The binder covers a patch of helices and neighbouring strands on its target, an ArnR1-like winged helix-turn-helix domain-containing protein from Archaeoglobales. The helices mix small polar side chains with hydrophobic ones, while the strands carry tyrosines and positively charged arginines.

Target sequence: MPRKKEGLFDYLDEANVWILKNLKNKKLIYTELMKNSLVSSGAFSTRINQLINLRLVKVEYDQEKRRPFYSLTDTGKRILELLEEIERVHRKVGLGEYRELKEMEKDLKDIM

The starting binder, a 112-residue nanobody: EVQLVESGGGLVQAGGSLRLSCVASGINIKDHPMAWYRQPPGNERDWVATIIGTYPLYADSVKGRFTVSRDNAKNTLYLQMNSLEPEDTATYYCWDEQNEIWGQGTLVTVSS

Predicted complex (target, then binder):
């Protein structure tokens, strides 16, 4: 039997992280966020529900624009910052601009 | 043909209850963000409630009295309206935010 998805890391795939990135420092209406997603409209609705249930995304009604808007929660902002830091750390260790992949792997083994 | 058709409106005394239905045809509204709006006589259309998946949001004026829900198997959105007040008198409209489609409305009249 395949393992059920129940933890945070089961939901931090490329598409969900892209949704979080699109909400960095801004709020968007549903169709704007959906248009910029990496998935079909049906898959997007499932994913946005997951992110809301995980309390990484919130929805608030904007009285001036008279529509619900999607934005990151404080937790969502913090998670995204940490994910971006993980990416930066990996980029510095694994960047090919200084060495081939084989040399990079050798260097990592020497440190470990 | 894509349609949203509201029903369940009518005349009700203050303190009473009504349940509105919005049946979608020609599209599947499963997990779409759906909303109820209302237009009081002589006024602009005001937001009442939104449901994203199963996560609801309410305008302050209806919070605690109205409940939005959906039945995906019946492709139907509901609005349960309790403790109705004369100020709730309006034409109530269903809105599919994903497809940006309005229903034709159902009139609710609340008498003193």
């Amino acid at each position: 039997m395949p393992r059920k998805k129940e933890g945070l890391f089961d939901y931090l795939d490329e598409a969900n992280v892209w949704i979080l990135k699109n909400l960095k420092n801004k709020k968007l209406i549903y169709t704007e966020l959906m248009k910029n997603s990496l998935v079909s409209s049906g898959a997007f609705s499932t994913r946005i529900n997951q992110l809301i249930n995980l309390r990484l995304v919130k929805v608030e009604y904007d009285q001036e624009k008279r529509r619900p808007f999607y934005s990151l929660t404080d937790t969502g902002k913090r998670i995204l910052e940490l994910l971006e830091e993980i990416e930066r750390v990996h980029r510095k260790v694994g960047l090919g601009e200084y060495r081939e992949l084989k040399e990079m792997e050798k260097d990592l083994k020497d440190i470990m | 043909e894509v349609q949203l058709v509201e029903s369940g409106g009518g005349l009700v005394q203050a303190g009473g209850s009504l349940r509105l239905s919005c049946v979608a045809s020609g599209i599947n509204i499963k997990d779409h963000p759906m909303a109820w709006y209302r237009q009081p006589p002589g006024n602009e259309r005001d937001w009442v409630a939104t449901i994203i998946g199963t996560y609801p949001l309410y305008a302050d004026s209806v919070k605690g009295r109205f409940t939005v829900s959906r039945d995906n198997a019946k492709n139907t959105l509901y609005l349960q309206m309790n403790s109705l007040e004369p100020e709730d008198t309006a034409t109530y409209y269903c809105w599919d935010e994903q497809n940006e489609i309005w229903g034709q409305g159902t009139l609710v009249t609340v008498s003193s």

All structures and outcomes here are computed, not measured in an experiment. Residues are numbered sequentially along each chain, not by an antibody scheme. Each step makes substitutions in the working design, the best binder so far.

## Step 1: L57I and E97Y

With L57I in CDR2 and E97Y in CDR3, does the nanobody hold its target more or less tightly than before? Far less tightly, by prediction. Binder L57 rests against target V59, while binder E97 lies against target Y30 and forms a salt bridge with target R67. Tyrosine cannot supply that negative charge, a plausible cause, but the variant has no reliable pose to inspect.

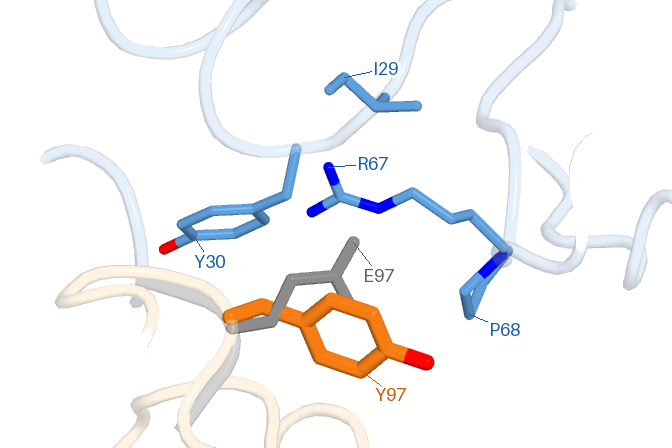
E97Y overlaid on the earlier pose near target Y30 and R67, with the old side chain gray, the new one orange and target residues blue. The close-ups each come from a single predicted structure, whose polar contacts are dashed; the text goes by what most predictions agree on, which may be fewer bonds.

## Step 2: E97V and Q98F

Are E97V and Q98F predicted to strengthen or weaken binding? To weaken it greatly, leaving the binder's placement uncertain. Binder Q98 hydrogen-bonds to target Y30 and touches target M34. Two hydrophobic replacements probably cost CDR3 both that hydrogen bond and its salt bridge.

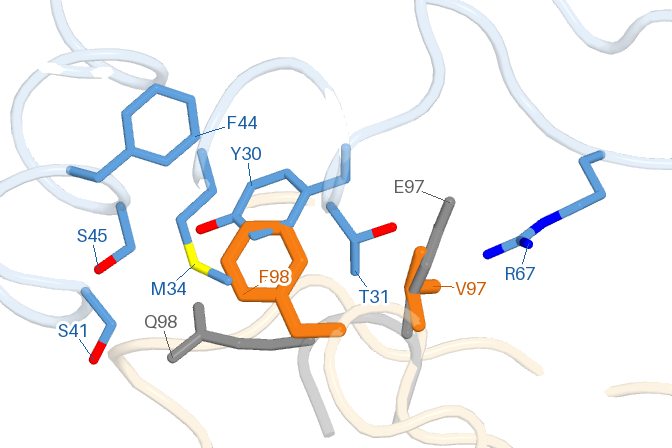
Q98F and E97V overlaid on the earlier pose near target Y30, M34 and R67.

## Step 3: G53E, L57K and E97F

Do G53E, L57K and E97F help? No, predicted binding falls steeply, and no dependable complex emerges. Binder G53 bonds to target N49 through its backbone. Charges in CDR2, including one beside hydrophobic target V59, may hurt, but losing binder E97 again could be enough.

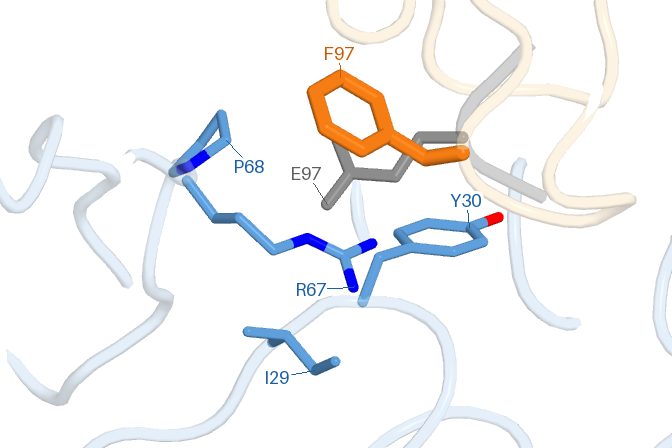
E97F overlaid on the earlier pose near target Y30 and R67.

## Step 4: P33L and I52A

Is a variant with P33L and I52A better or worse? Its computed binding is much worse, and its pose is unresolved. Binder P33, in CDR1, meets target Y30, and binder I52, in CDR2, meets target V59. Leucine may crowd the first site, while alanine may underfill the second.

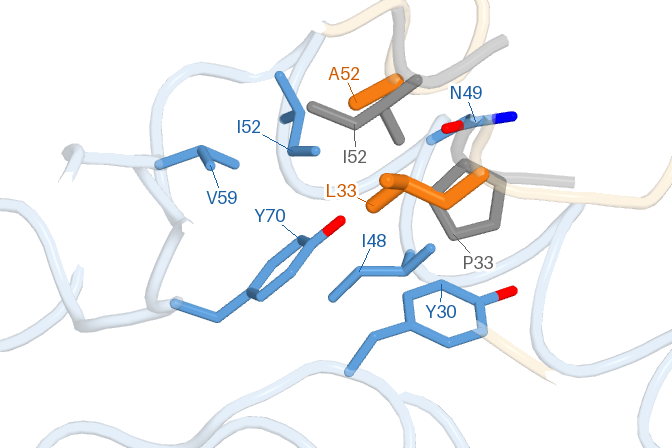
I52A and P33L near target Y30, V59 and Y70.

## Step 5: K30S and Y55V

Should we expect K30S in CDR1 and Y55V in CDR2 to strengthen or weaken binding? They are predicted to strengthen it, and both enter the working design. Serine gives up the lysine's faint touch on target S45. Where the tyrosine lay against target I52, valine only grazes target N49, I52 and N53.

These thinner contacts do not explain the gain, which may come from a shift in the framework. Binder D46 now engages target Y61 and R66, and binder Y37 trades a bond to target R66 for packing against R67. The shift has costs: binder I52 leaves target V59, and binder E100 loses its salt bridge to target R67.

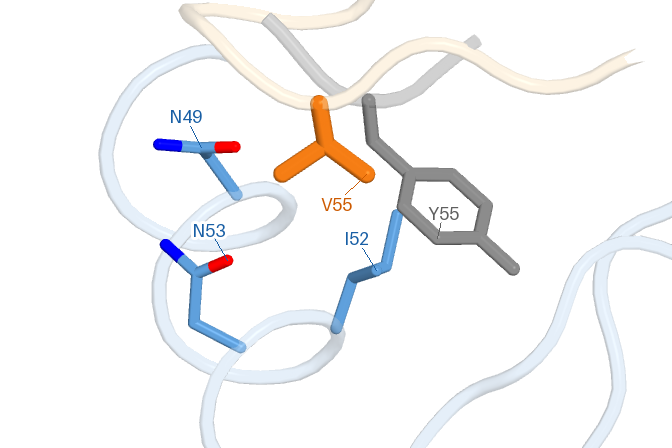
Y55V beside target N49, I52 and N53.

## Step 6: H32N and I52L

Do H32N and I52L improve binding? No, it is modelled as far weaker. Binder position 32 loses its light contact with target Y30 and S45. At binder position 52, leucine keeps target Y70 but moves from target I52 to I48. The new framework contacts also vanish, suggesting that even a change in branching might reseat the binder.

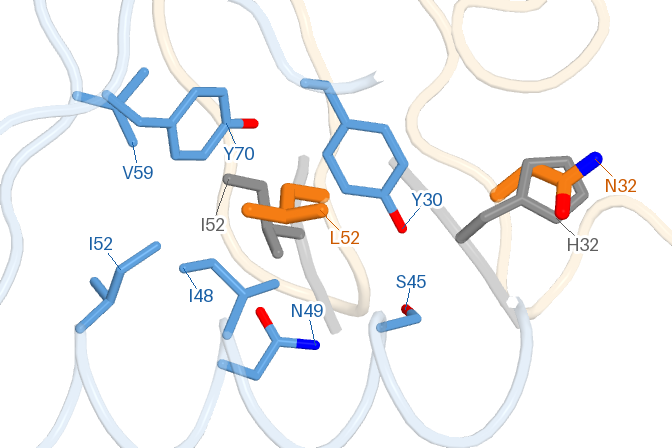
I52L and H32N near target Y30, I48, I52 and Y70.

## Step 7: G53F and E97Q

Does the binder fare better or worse with G53F and E97Q? Far worse in the prediction, with no trustworthy pose. Glutamine keeps roughly the shape of glutamate but lacks the charge that pairs with target R67. That points to charge, although a bulky ring beside target N49 could also be responsible.

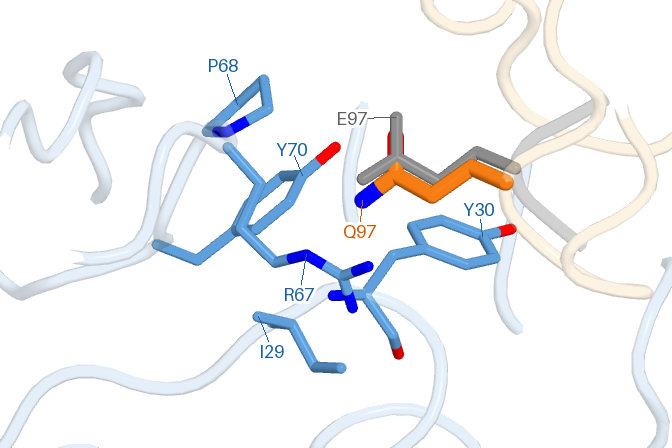
E97Q near target Y30 and R67.

## Step 8: G53A and W95D

Do G53A and W95D strengthen or weaken binding? They weaken predicted binding sharply, and the binder cannot be placed reliably. Binder G53 and W95 only brush target N49 and R67, respectively, so contacts explain little. The tryptophan may support CDR3 from within.

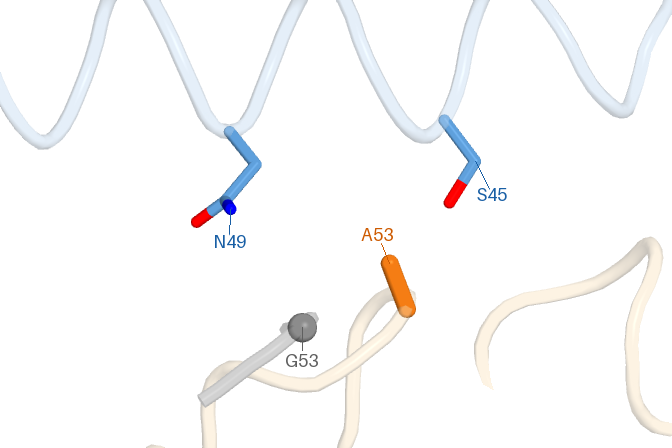
G53A beside target S45 and N49.

## Step 9: P33S, G53T and Q98N

Do P33S, G53T and Q98N give a better binder? Yes, predicted binding rises, and all three are carried forward. Binder S33 still meets target Y30, and T53 turns a glancing contact with target N49 into a hydrogen bond. Binder N98 keeps the packing against target Y30 and M34 while bonding to target Y30, S45 and the S41 backbone.

Nearby, binder D31 settles against target G42, and binder I52 against target S45 and I48. The shorter amide seems well matched to this polar surface, though no single substitution can take the credit.

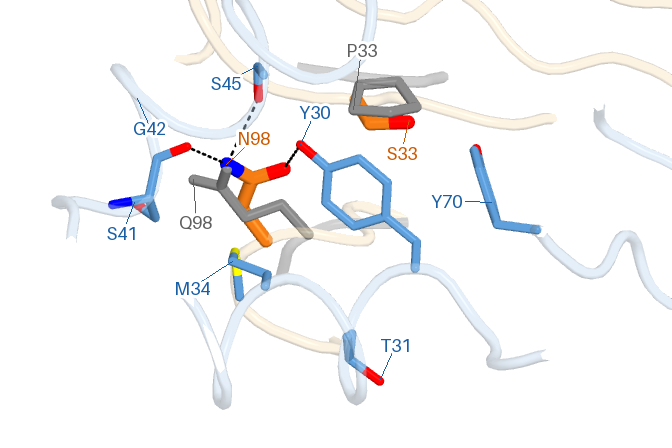
Q98N and P33S near target Y30, M34, S41 and S45.

## Step 10: T53I and P56L

Does a variant with T53I and P56L bind more or less strongly than the working design? More strongly, as modelled, so both substitutions are kept. Isoleucine exchanges threonine's hydrogen bond for packing against target S45 and N49. Target N49 leaves binder I52 and bonds instead to binder T54 and the V55 backbone. Binder position 56 has no lasting target contact before or after, but removing its proline may help the loop rearrange.

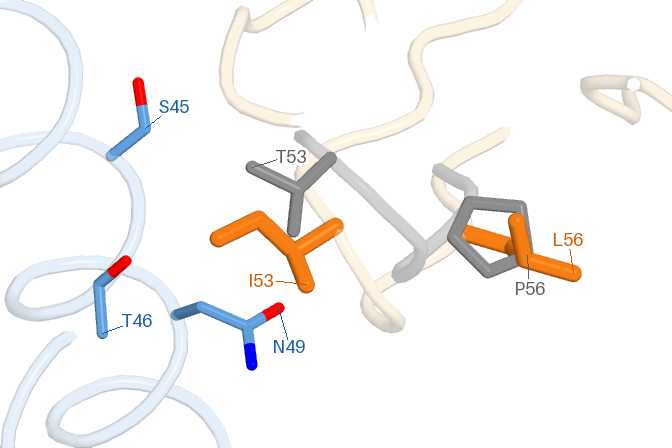
T53I and P56L with target S45, T46 and N49.

## Step 11: H32T, E97M and N98L

Are H32T, E97M and N98L expected to tighten or loosen binding? To loosen it severely, with no credible pose remaining. Binder H32 only skims the target. The likelier causes are methionine, which cannot form the salt bridge to target R67, and leucine, whose side chain cannot hydrogen-bond to target Y30, S41 or S45.

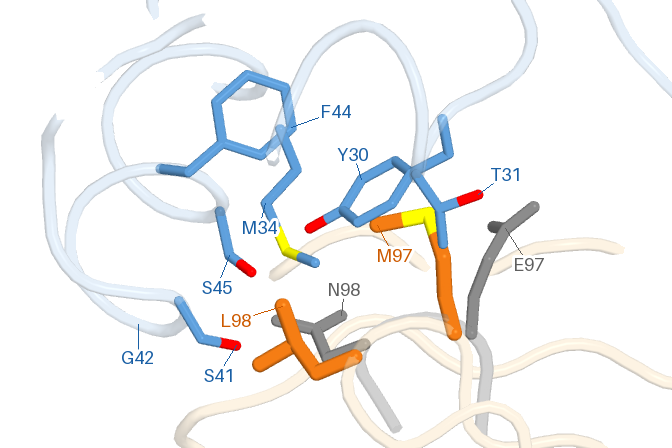
N98L and E97M overlaid on the earlier pose near target Y30, S41 and S45.

## Step 12: I53V and V55T

Do I53V and V55T raise binding? No, the prediction stays about the same, and the working design is unchanged. Binder V53 still reaches target S45 and N49, while binder T55 swaps packing against target N49 for another hydrogen bond. Binder E44 gains contact with target R66 as binder I52 loses target I48, so small changes may cancel.

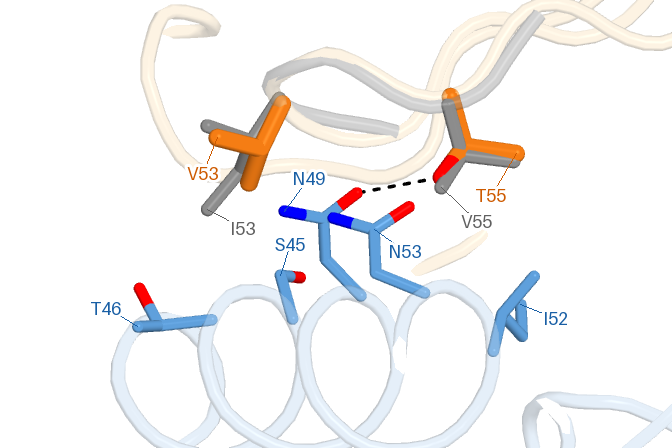
V55T and I53V near target S45, N49 and I52.

## Step 13: I52V, L57Y and W95S

How does a variant with I52V, L57Y and W95S compare with the working design? Its computed binding is far worse. At binder position 52, valine touches target N49 instead of S45, I48 and Y70. Binder Y57 keeps target V59 and adds target I52, while binder S95 loses a faint contact with target R67. Lost isoleucine packing or lost tryptophan support may outweigh what tyrosine adds.

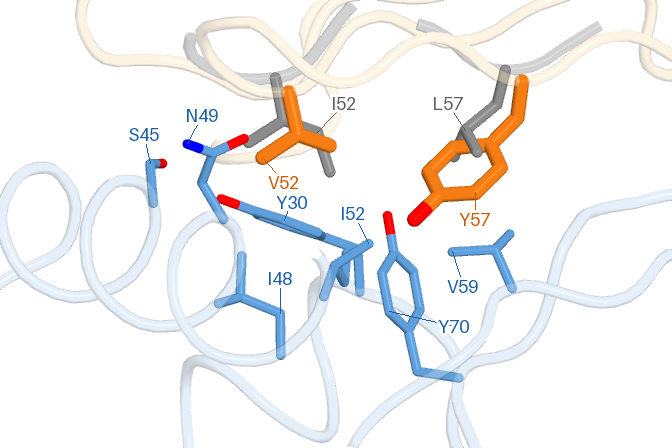
I52V and L57Y near target I48, N49, V59 and Y70.

## Step 14: D31L, V55Q and N98Q

Will D31L, V55Q and N98Q strengthen or weaken binding? They are predicted to weaken it. Binder L31 loses target G42, whereas binder Q55 preserves valine's contacts. Binder Q98 still bonds to target Y30 and the S41 backbone, but not to the target's S41 and S45 side chains. Its extra carbon may carry the amide past those hydroxyls.

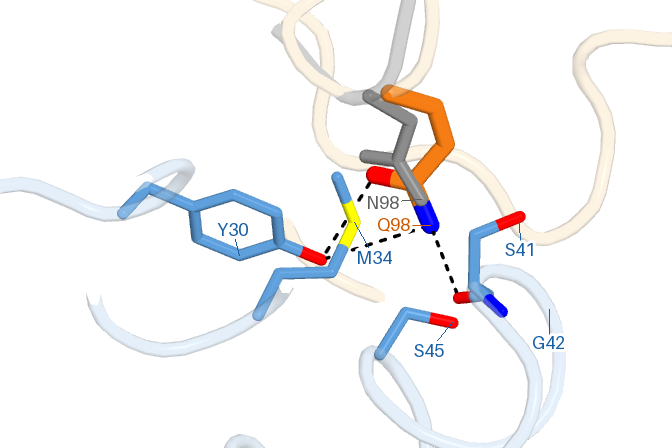
N98Q near target Y30, S41 and S45.

## Step 15: D31M and T54I

Are D31M and T54I an improvement? No, computed binding drops a long way. Binder M31 retains its backbone bond to target S45 but loses target G42. Binder I54 loses threonine's hydrogen bonds to target N49, and the binder's neighbouring I53 slips off that residue too. The threonine hydroxyl probably helps hold the loop against the helix.

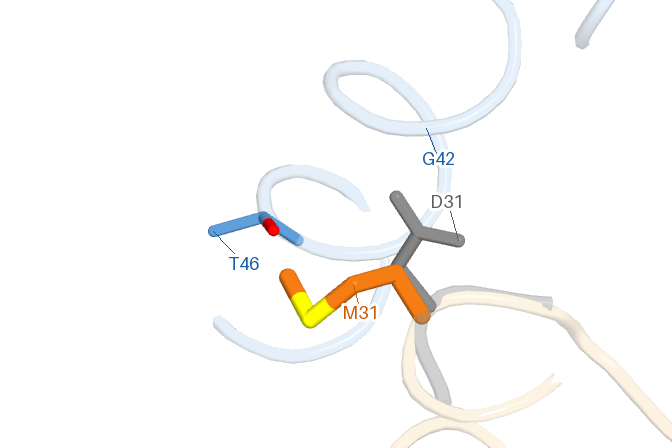
D31M beside target G42 and T46.

## Step 16: S33N, I53G and T54D

Is the binder better or worse with S33N, I53G and T54D? Worse: predicted binding declines. Binder N33 adds a hydrogen bond to target Y70, and binder D54 bonds to target N49 and N53, though its backbone bond is gone. Glycine removes the packing against target S45 and N49, and binder D31 leaves target G42. The added polar contacts apparently cannot replace that close fit.

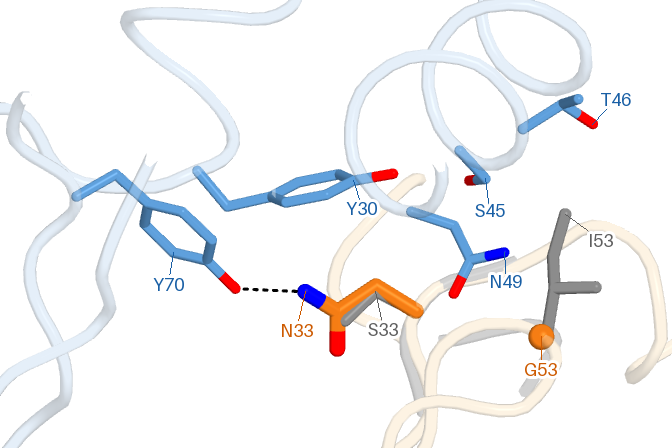
S33N and I53G near target Y30, S45, N49 and Y70.

## What the predictions favor

The best design comes from step 10 and is predicted to bind far better than the start, with a confidently modelled interface. It carries K30S, P33S, G53I, Y55V, P56L and Q98N.

Final sequence: EVQLVESGGGLVQAGGSLRLSCVASGINISDHSMAWYRQPPGNERDWVATIIITVLLYADSVKGRFTVSRDNAKNTLYLQMNSLEPEDTATYYCWDENNEIWGQGTLVTVSS

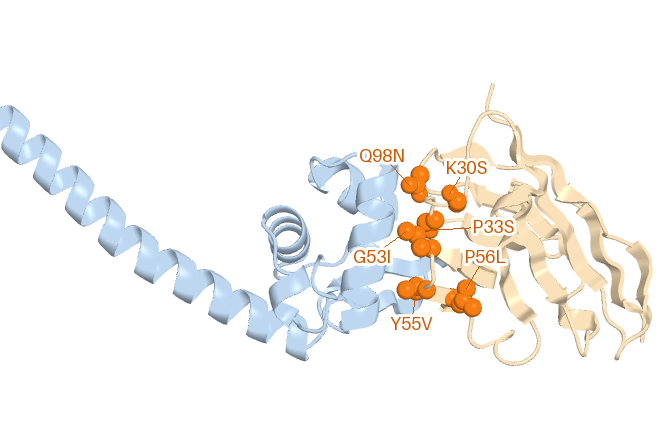
The final complex, with the target pale blue, the binder pale orange and side chains that differ from the start as orange spheres.

Because substitutions always come in groups, each preference is an inference. In CDR3, the predictions favor negatively charged E97 opposite target R67, and the short amide of N98 among target Y30, S41 and S45.

In CDR2, they favor isoleucine at 52 against target S45, I48 and Y70, isoleucine or valine at 53, and threonine at 54 to bond with target N49. Valine or threonine suits binder position 55, and L57 covers target V59. In CDR1, D31 and S33 meet target G42 and Y30, while framework residues Y37, E44, D46 and W47 offer aromatic and acidic partners to the target's Y61, R66 and R67.

The predictions argue against neutralizing binder E97, making positions 31, 54 or 98 hydrophobic, or replacing binder I52 or W95. Extra hydrogen bonds are no guarantee of improvement when close packing is lost in exchange.